User: The target is large ribosomal subunit protein bL21 from Gammaproteobacteria: MYAVFESGGKQHRVVPGETLTLERLDAPIGSDVSFDSVLMVKDQEKDKVSVGTPYLANCKVNARVVSHSRQPKITVIKFKRRKNYLRRKGHRQHTTLVEITSIEQKGK

The starting design is a 91-residue minibinder: DRHMYRLIAERARVILREIEATRGGPVPEGVAQRFIDAQRDAAAVEPAARGVMIDPEIMLEIYDEEEDERVTYIVFREQAKTLIAFLDRLQ

A model of the two together, with the target as the first chain:
Amino acid sequence: MYAVFESGGKQHRVVPGETLTLERLDAPIGSDVSFDSVLMVKDQEKDKVSVGTPYLANCKVNARVVSHSRQPKITVIKFKRRKNYLRRKGHRQHTTLVEITSIEQKGK
Amino acid sequence: DRHMYRLIAERARVILREIEATRGGPVPEGVAQRFIDAQRDAAAVEPAARGVMIDPEIMLEIYDEEEDERVTYIVFREQAKTLIAFLDRLQ
Repeated sequence: MYAVFESGGKQHRVVPGETLTLERLDAPIGSDVSFDSVLMVKDQEKDKVSVGTPYLANCKVNARVVSHSRQPKITVIKFKRRKNYLRRKGHRQHTTLVEITSIEQKGK
Repeated sequence: DRHMYRLIAERARVILREIEATRGGPVPEGVAQRFIDAQRDAAAVEPAARGVMIDPEIMLEIYDEEEDERVTYIVFREQAKTLIAFLDRLQ
């Protein structure tokens, strides 16, 4: 069983138990989060696939927040030559690691 | 650009007919690649297309990893229909 869902403007193909790095979520470590923007679900046991147009209305991907992290600052080799170039290249990405706990399909 | 929307939609219609001709069997690799190319071209002309479709990279992953050819058939068929419908609404 797997699903494709969207979070933070990006799509992810996931199975339950998988860990996944997402763009920063404003949620505490250990808390549960749900994603409603599910584009498809493949049911492992029933030989069925559901594809949304674009989203499936009765599906959620559930996850638990594992950690928050900042990506390493991009090395800015040209800081001596162009200072505004440094600022554009030095931006750190903020991420959240989640563990996928379940894929829900209601009305099955 | 209406002209580009029409051209891409027509490419997608040809691809959909080729997918449907398999009758649930294997989608040929060339057909799958042409659909993914059409997805990318649509998103280049109209970025909103990315919000209504499964990402091309995920479509490739499904095509490459899915052992059940009927799953691949359904996913590509429905995505081709969605792309066509999206582009037709812009005209």

Where does it sit?

Model: On the target's strands and neighbouring loops. A binder loop and helix 4 cover target Val4, Gln11 to Arg13, Leu39 and Met40. Binder Glu66 reaches target Tyr2 and Lys42, while helix 5 lies across target Met40, Lys42, Val49 and Val51. All structures and changes in binding here are computed, not measured.

User: Binder Arg50, in helix 3, grazes target Gln11. Is glutamate in its place a gain or a loss for binding?

Model: A large predicted loss. The mutant has no reliable placement on the target. So faint a contact does not explain this, though reversing the charge might unsettle the binder itself.

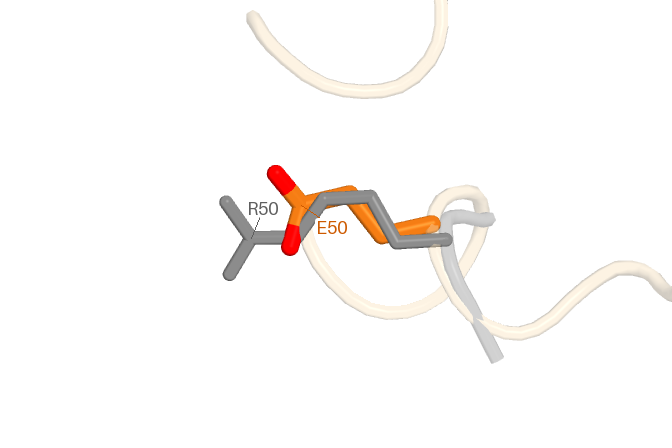
Glutamate (orange) in place of Arg50 (gray), overlaid on the earlier pose, with no target residue (otherwise blue) near enough to draw. Throughout, dashed lines are the polar contacts of just the one model drawn; the description keeps to bonds found in a majority of the models.

User: Ile62, in helix 4, brushes target Tyr2, Arg13 and Met40. Does glutamate there give better affinity than the starting design has?

Model: No, poorer predicted affinity. Glutamine hydrogen-bonds to target Tyr2 and Arg13 and rests against the tyrosine, but those bonds may not repay the cost of taking an amide out of water.

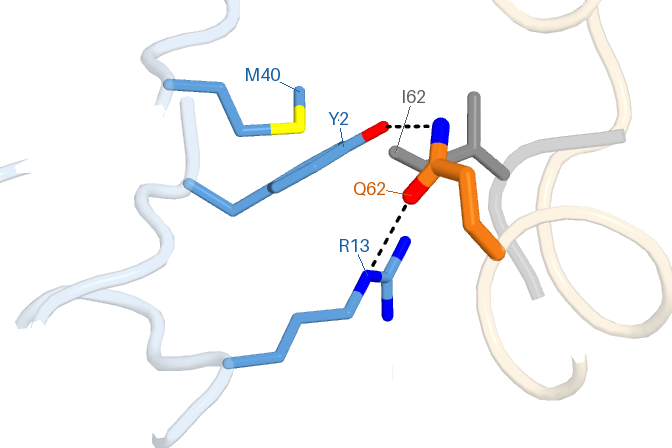
Glutamine in place of Ile62, with target Tyr2, Arg13 and Met40.

User: Glu65, in helix 4, forms a salt bridge with target Arg13. Does aspartate weaken or strengthen the grip?

Model: Neither, the modelled grip is essentially unchanged. The shorter acid keeps the bridge, suggesting that length matters little here, and binder Ile62 settles against target Tyr2. Glu65 stays.

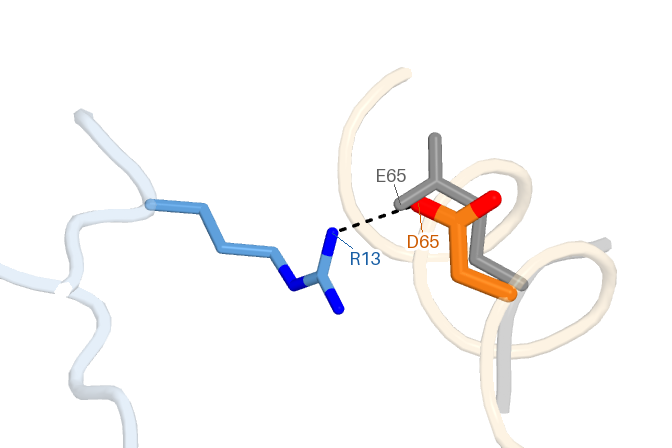
Aspartate in place of Glu65, with target Arg13.

User: In helix 5, Val75 rests on target Met40 and Glu78 on target Val51. Is alanine in place of Val75, with proline in place of Glu78, a gain or a loss?

Model: A heavy loss, as predicted, with no dependable bound arrangement. Alanine removes nonpolar surface and proline can disrupt a helix, so either or both could be responsible.

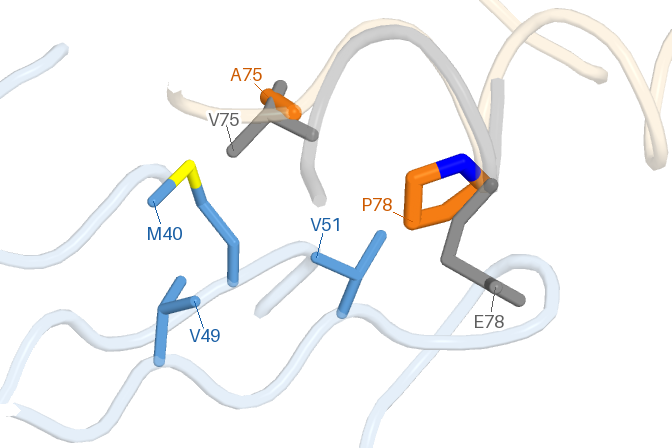
Alanine and proline in place of Val75 and Glu78, overlaid on the earlier pose, with target Met40, Val49 and Val51.

User: Does leucine in place of Val75 alone, at that Met40 contact, improve affinity?

Model: No, computed affinity is far poorer, and the mutant cannot be placed with confidence. Leucine is also hydrophobic, so its greater length or different branching probably fits badly.

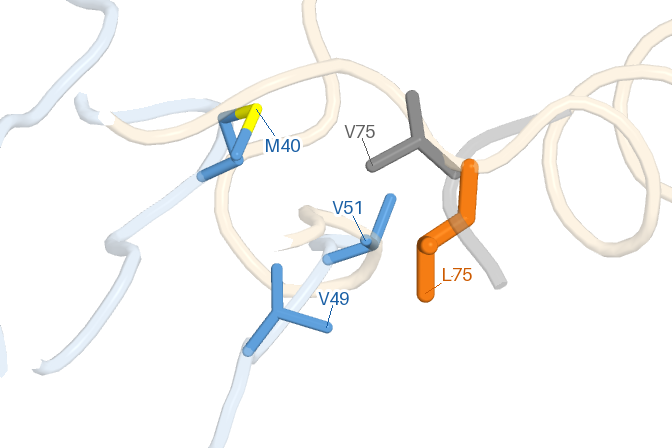
Leucine in place of Val75, overlaid on the earlier pose, with target Met40, Val49 and Val51.

User: Binder loop residue Ile54 contacts target Leu39 and Met40, and Val71 in helix 5 contacts target Lys42. What do phenylalanine in place of Ile54 and glutamate in place of Val71 do to the grip?

Model: They are predicted to weaken it greatly, leaving no convincing binding position. The ring may crowd its neighbours, or the acid may resist burial; this mutant cannot separate the two.

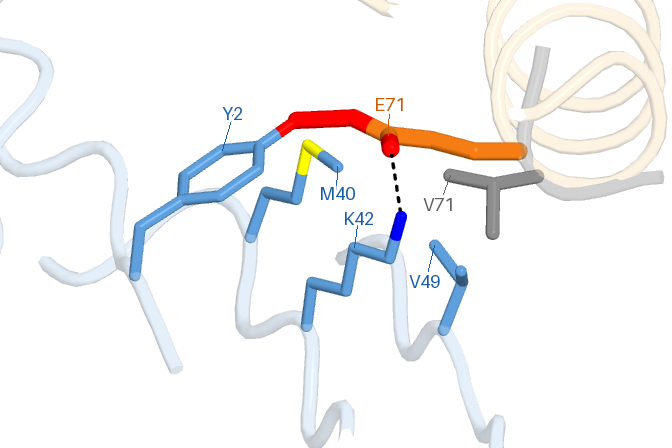
Glutamate in place of Val71, with target Tyr2, Met40, Lys42 and Val49.

User: Is arginine in place of Val75, against target Met40, a gain or a loss?

Model: A large computed loss, again without a trustworthy placement. A long, charged side chain seems ill suited to this nonpolar patch, and leucine's result suggests that size matters too.

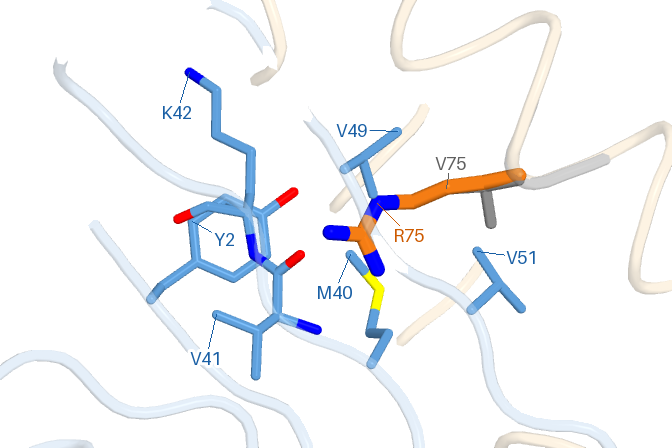
Arginine in place of Val75, overlaid on the earlier pose, with target residues including Met40, Lys42, Val49 and Val51.

User: Leu60, in helix 4, makes no lasting target contact. Does glutamine there give better affinity?

Model: Yes, better predicted affinity, and this mutant becomes the best design so far. Glutamine makes no lasting contact either, so the interface offers no explanation. A polar side chain may simply suit that part of the binder.

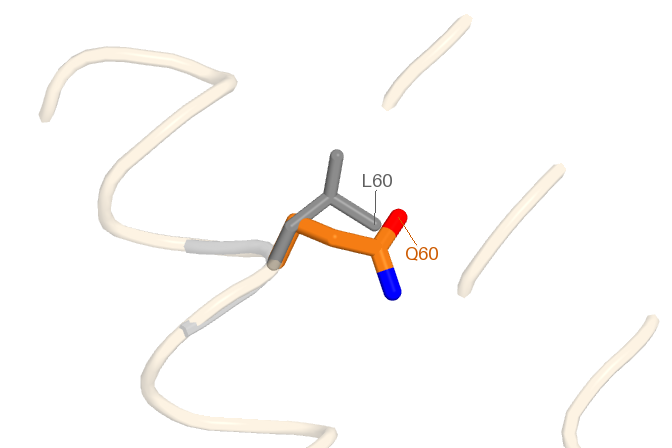
Glutamine in place of Leu60, with no target residue near enough to draw.

User: Ile58, in helix 4, nestles against target Val4, Gln11, His12 and Arg13. With Gln60 carried forward, does histidine in place of Ile58 weaken or strengthen the grip?

Model: It sharply weakens the predicted grip, and no reliable complex emerges. A flat, polar ring probably cannot fill the space as the branched hydrocarbon does.

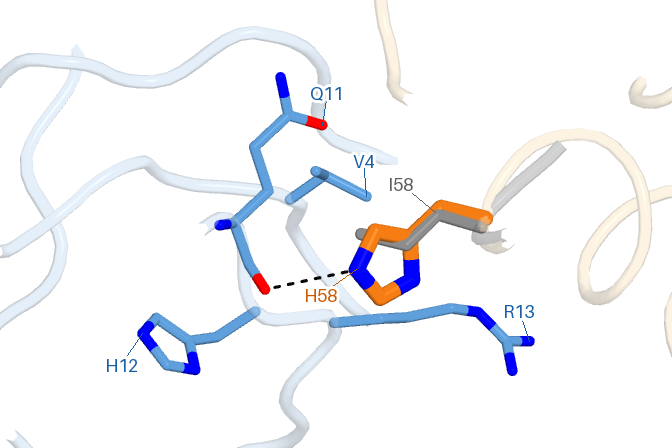
Histidine in place of Ile58, with target Val4, Gln11, His12 and Arg13.

User: Binder Ile62 lightly touches target Tyr2, Arg13 and Met40, while Thr82 in helix 5 skims target Gly52 and Thr53. Is valine in place of Ile62, with tyrosine in place of Thr82, a gain or a loss?

Model: A predicted loss. Valine keeps the faint contacts and tyrosine lies against target Thr53 and Pro54, but binder Ile58 loses its packing against target Arg13. Either substitution might shift how the binder sits.

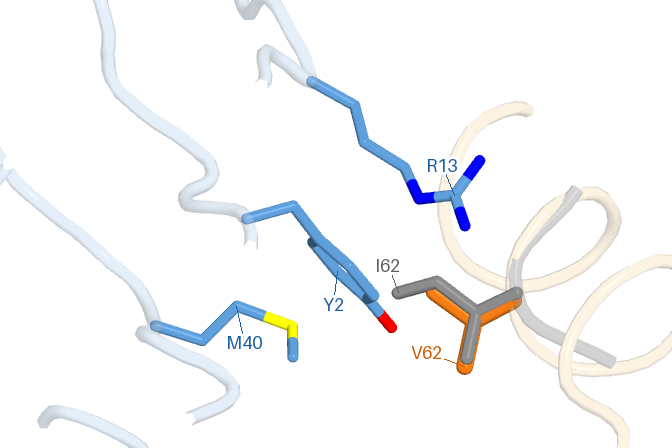
Valine in place of Ile62, with target Tyr2, Arg13 and Met40.

User: Asp68, in the loop before helix 5, currently leans on target Lys46 and hydrogen-bonds to the backbone of target Asp47. Does asparagine there improve affinity?

Model: Yes, computed affinity improves, so Asn68 joins Gln60 in the best design so far. It hydrogen-bonds to the target's Lys46 backbone and to Asp47. The neutral amide probably relieves repulsion, since the starting design puts the two aspartates close together.

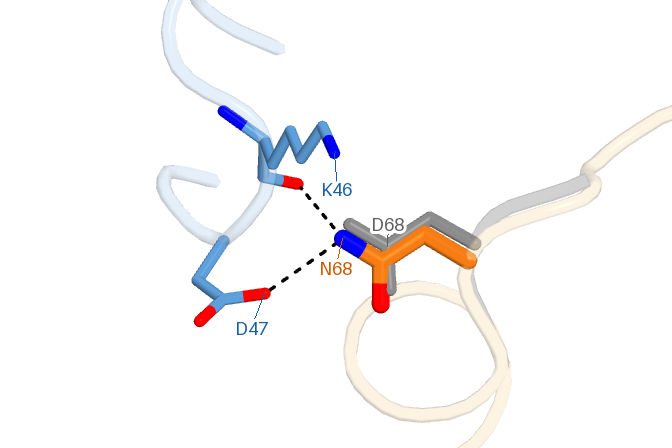
Asparagine in place of Asp68, with target Lys46 and Asp47.

User: Binder Ile58 contacts target Val4 and Gln11 to Arg13, and binder Glu78 contacts target Val51. Do valine in place of Ile58 and tyrosine in place of Glu78 loosen or tighten the grip?

Model: They loosen the modelled grip. Valine keeps target Val4 and Gln11 but loses His12 and Arg13. Tyrosine still meets target Val51, and binder Glu61 gains packing against target Arg13. Valine's shorter reach is a plausible cause, though tyrosine may contribute.

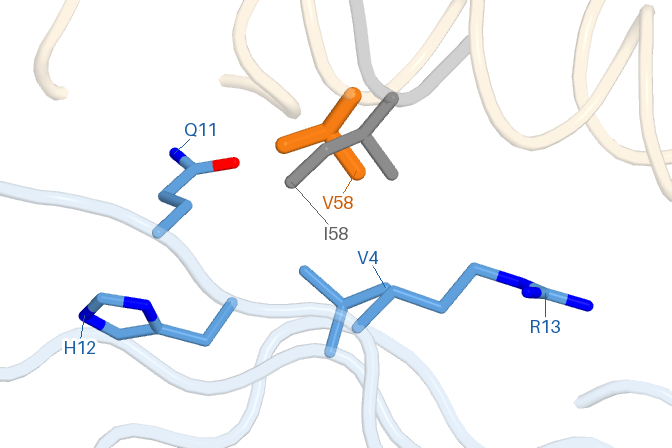
Valine in place of Ile58, with target Val4, Gln11, His12 and Arg13.

User: Binder Ile62 now rests on target Met40, and Glu65 pairs with target Arg13. Is methionine in place of Ile62, with glutamine in place of Glu65, a gain or a loss?

Model: A computed loss. Methionine contacts target Tyr2 and Met40, and glutamine hydrogen-bonds to target Arg13. However, binder Glu66 loses its salt bridge to target Lys42, and binder Asn68 its bond to the target's Lys46 backbone. The new local fit may come at the adjoining loop's expense.

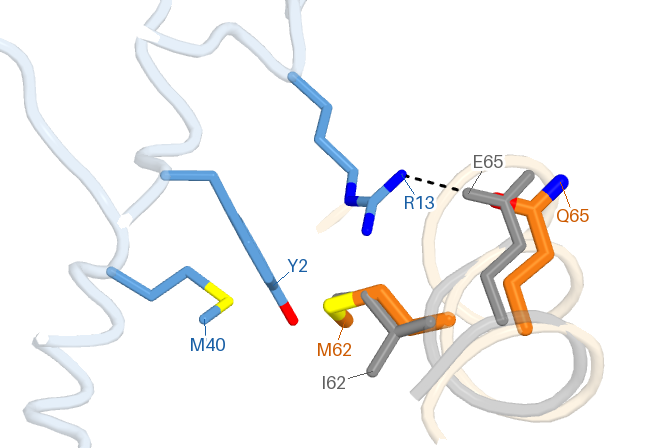
Methionine and glutamine in place of Ile62 and Glu65, with target Tyr2, Arg13 and Met40.

User: Binder loop residue Asp55 lies against target Gln11 and makes a backbone hydrogen bond to it. Does asparagine there, with leucine in place of Glu65, the partner of target Arg13, give better affinity?

Model: No, about equal predicted affinity, so neither is kept. Asparagine preserves the Gln11 contacts, while leucine only grazes Arg13. Binder Glu61 gains packing on that arginine as binder Ile58 loses it. The bridge from position 65 appears dispensable.

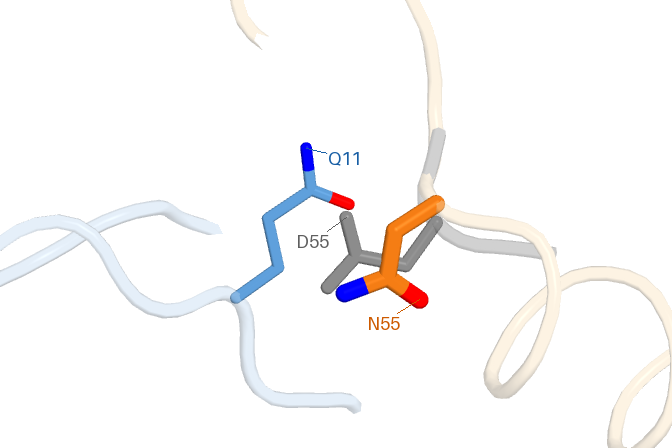
Asparagine in place of Asp55, with target Gln11.

User: Met53, in the same binder loop, makes a backbone hydrogen bond to target Gln11. Does phenylalanine there weaken or strengthen the grip?

Model: Neither, the expected grip is much the same, and the mutant is set aside. The bond persists, presumably because it does not depend on the side chain.

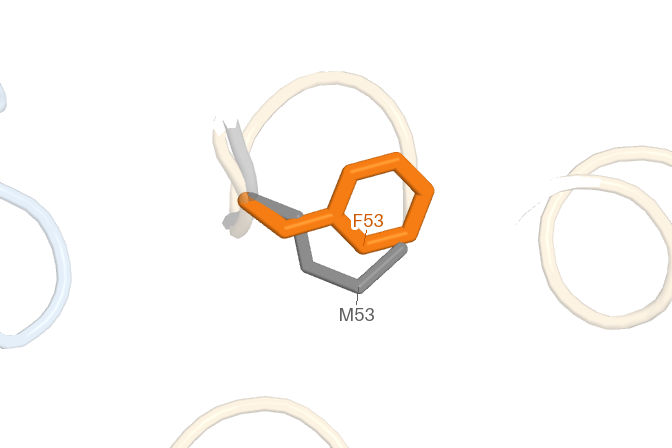
Phenylalanine in place of Met53, with no target residue near enough to draw.

User: Is lysine in place of Glu65, at the salt bridge to target Arg13, a gain or a loss?

Model: Seemingly a wash in the predictions, so Glu65 stays. Lysine brings a like charge near the arginine, while binder Glu61 gains packing against it. That may compensate, or position 65 may just matter little.

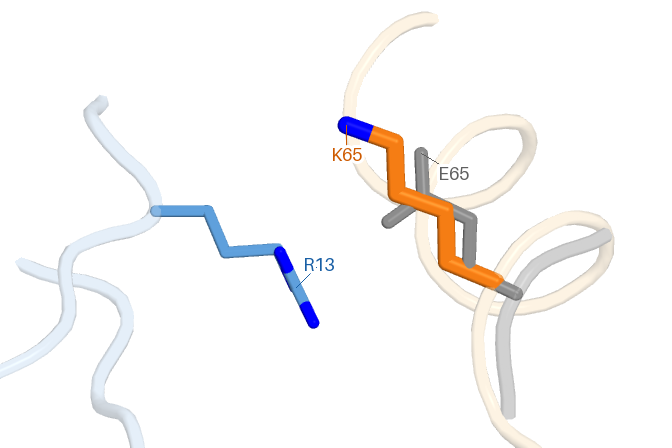
Lysine in place of Glu65, with target Arg13.

User: Binder Ala12, in helix 1, has no persistent target contact, and Met53 has its backbone bond to target Gln11. Does leucine in place of Ala12, with phenylalanine in place of Met53, improve affinity?

Model: Yes, better predicted affinity, and both enter the best design so far. Leu12 makes no persistent contact, Phe53 keeps the bond, and binder Thr82 now presses on target Thr53. Phenylalanine alone changes little, which points to leucine or the combination, perhaps through better packing within the binder.

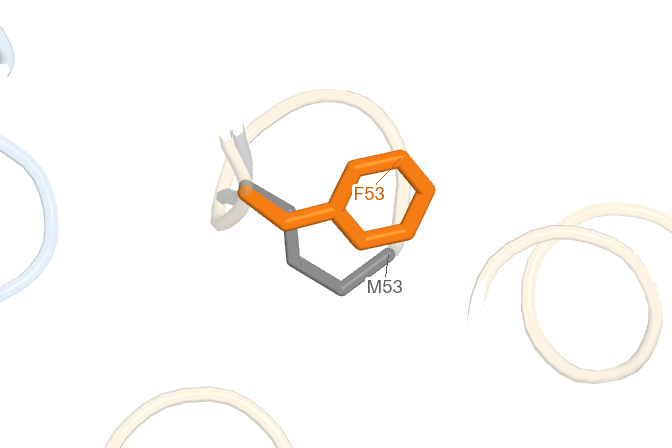
Phenylalanine in place of Met53, with no target residue within drawing range.

User: Does tyrosine in place of Asp55, which contacts and backbone-bonds to target Gln11, weaken or strengthen that design's grip?

Model: Neither, the computed grip hardly moves, and Asp55 stays. Tyrosine keeps those contacts, lies against target Lys10 and hydrogen-bonds to the target's Gly9 backbone. Binder Ile58 loses its packing against target Arg13, possibly offsetting the additions.

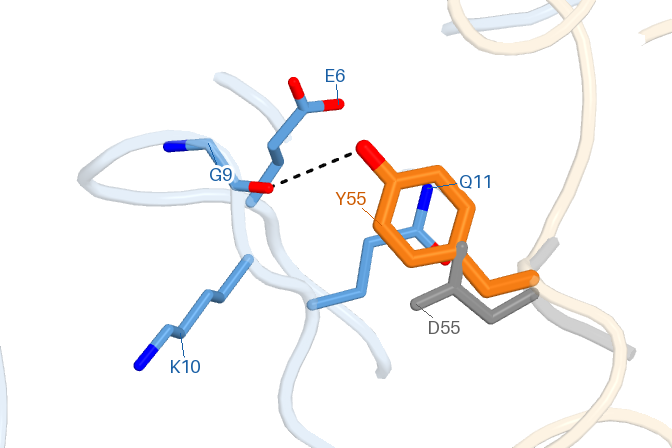
Tyrosine in place of Asp55, with target Glu6, Gly9, Lys10 and Gln11.

User: Which design is best overall?

Model: The one carrying Leu12, Phe53, Gln60 and Asn68. It is predicted to bind far better than the start, with a confidently modelled interface.

Its sequence is: DRHMYRLIAERLRVILREIEATRGGPVPEGVAQRFIDAQRDAAAVEPAARGVFIDPEIMQEIYDEEENERVTYIVFREQAKTLIAFLDRLQ

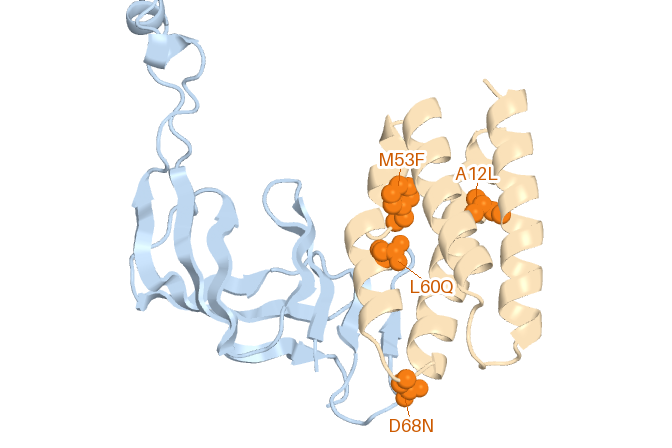
The final complex, with the target pale blue, the binder pale orange and the substituted side chains as orange spheres.

User: What does this target want from a binder?

Model: The predictions favor closely fitted hydrophobic side chains, especially isoleucine at binder position 58, against target Val4 and Gln11 to Arg13, and valine at 75, against target Met40. Isoleucine also fares best at 62. Binder Ile54, Val71, Ile74, Glu78 and Thr82 extend the packing, though none is tested alone.

Around that centre, binder positions 53 and 55 hold target Gln11 through backbone bonds and tolerate other side chains. Binder Glu61 pairs with target Arg13, and binder Glu66 with target Lys42 and Tyr2, whereas position 65 accepts even a reversed charge. A neutral amide is favored at 68, near target Asp47. Away from the interface, Gln60 is favored, as is Leu12 when paired with Phe53.

The predictions argue against larger side chains at 75, histidine at 58, glutamine at 62 and glutamate at 50. They also caution against adding contacts at the cost of the existing fit.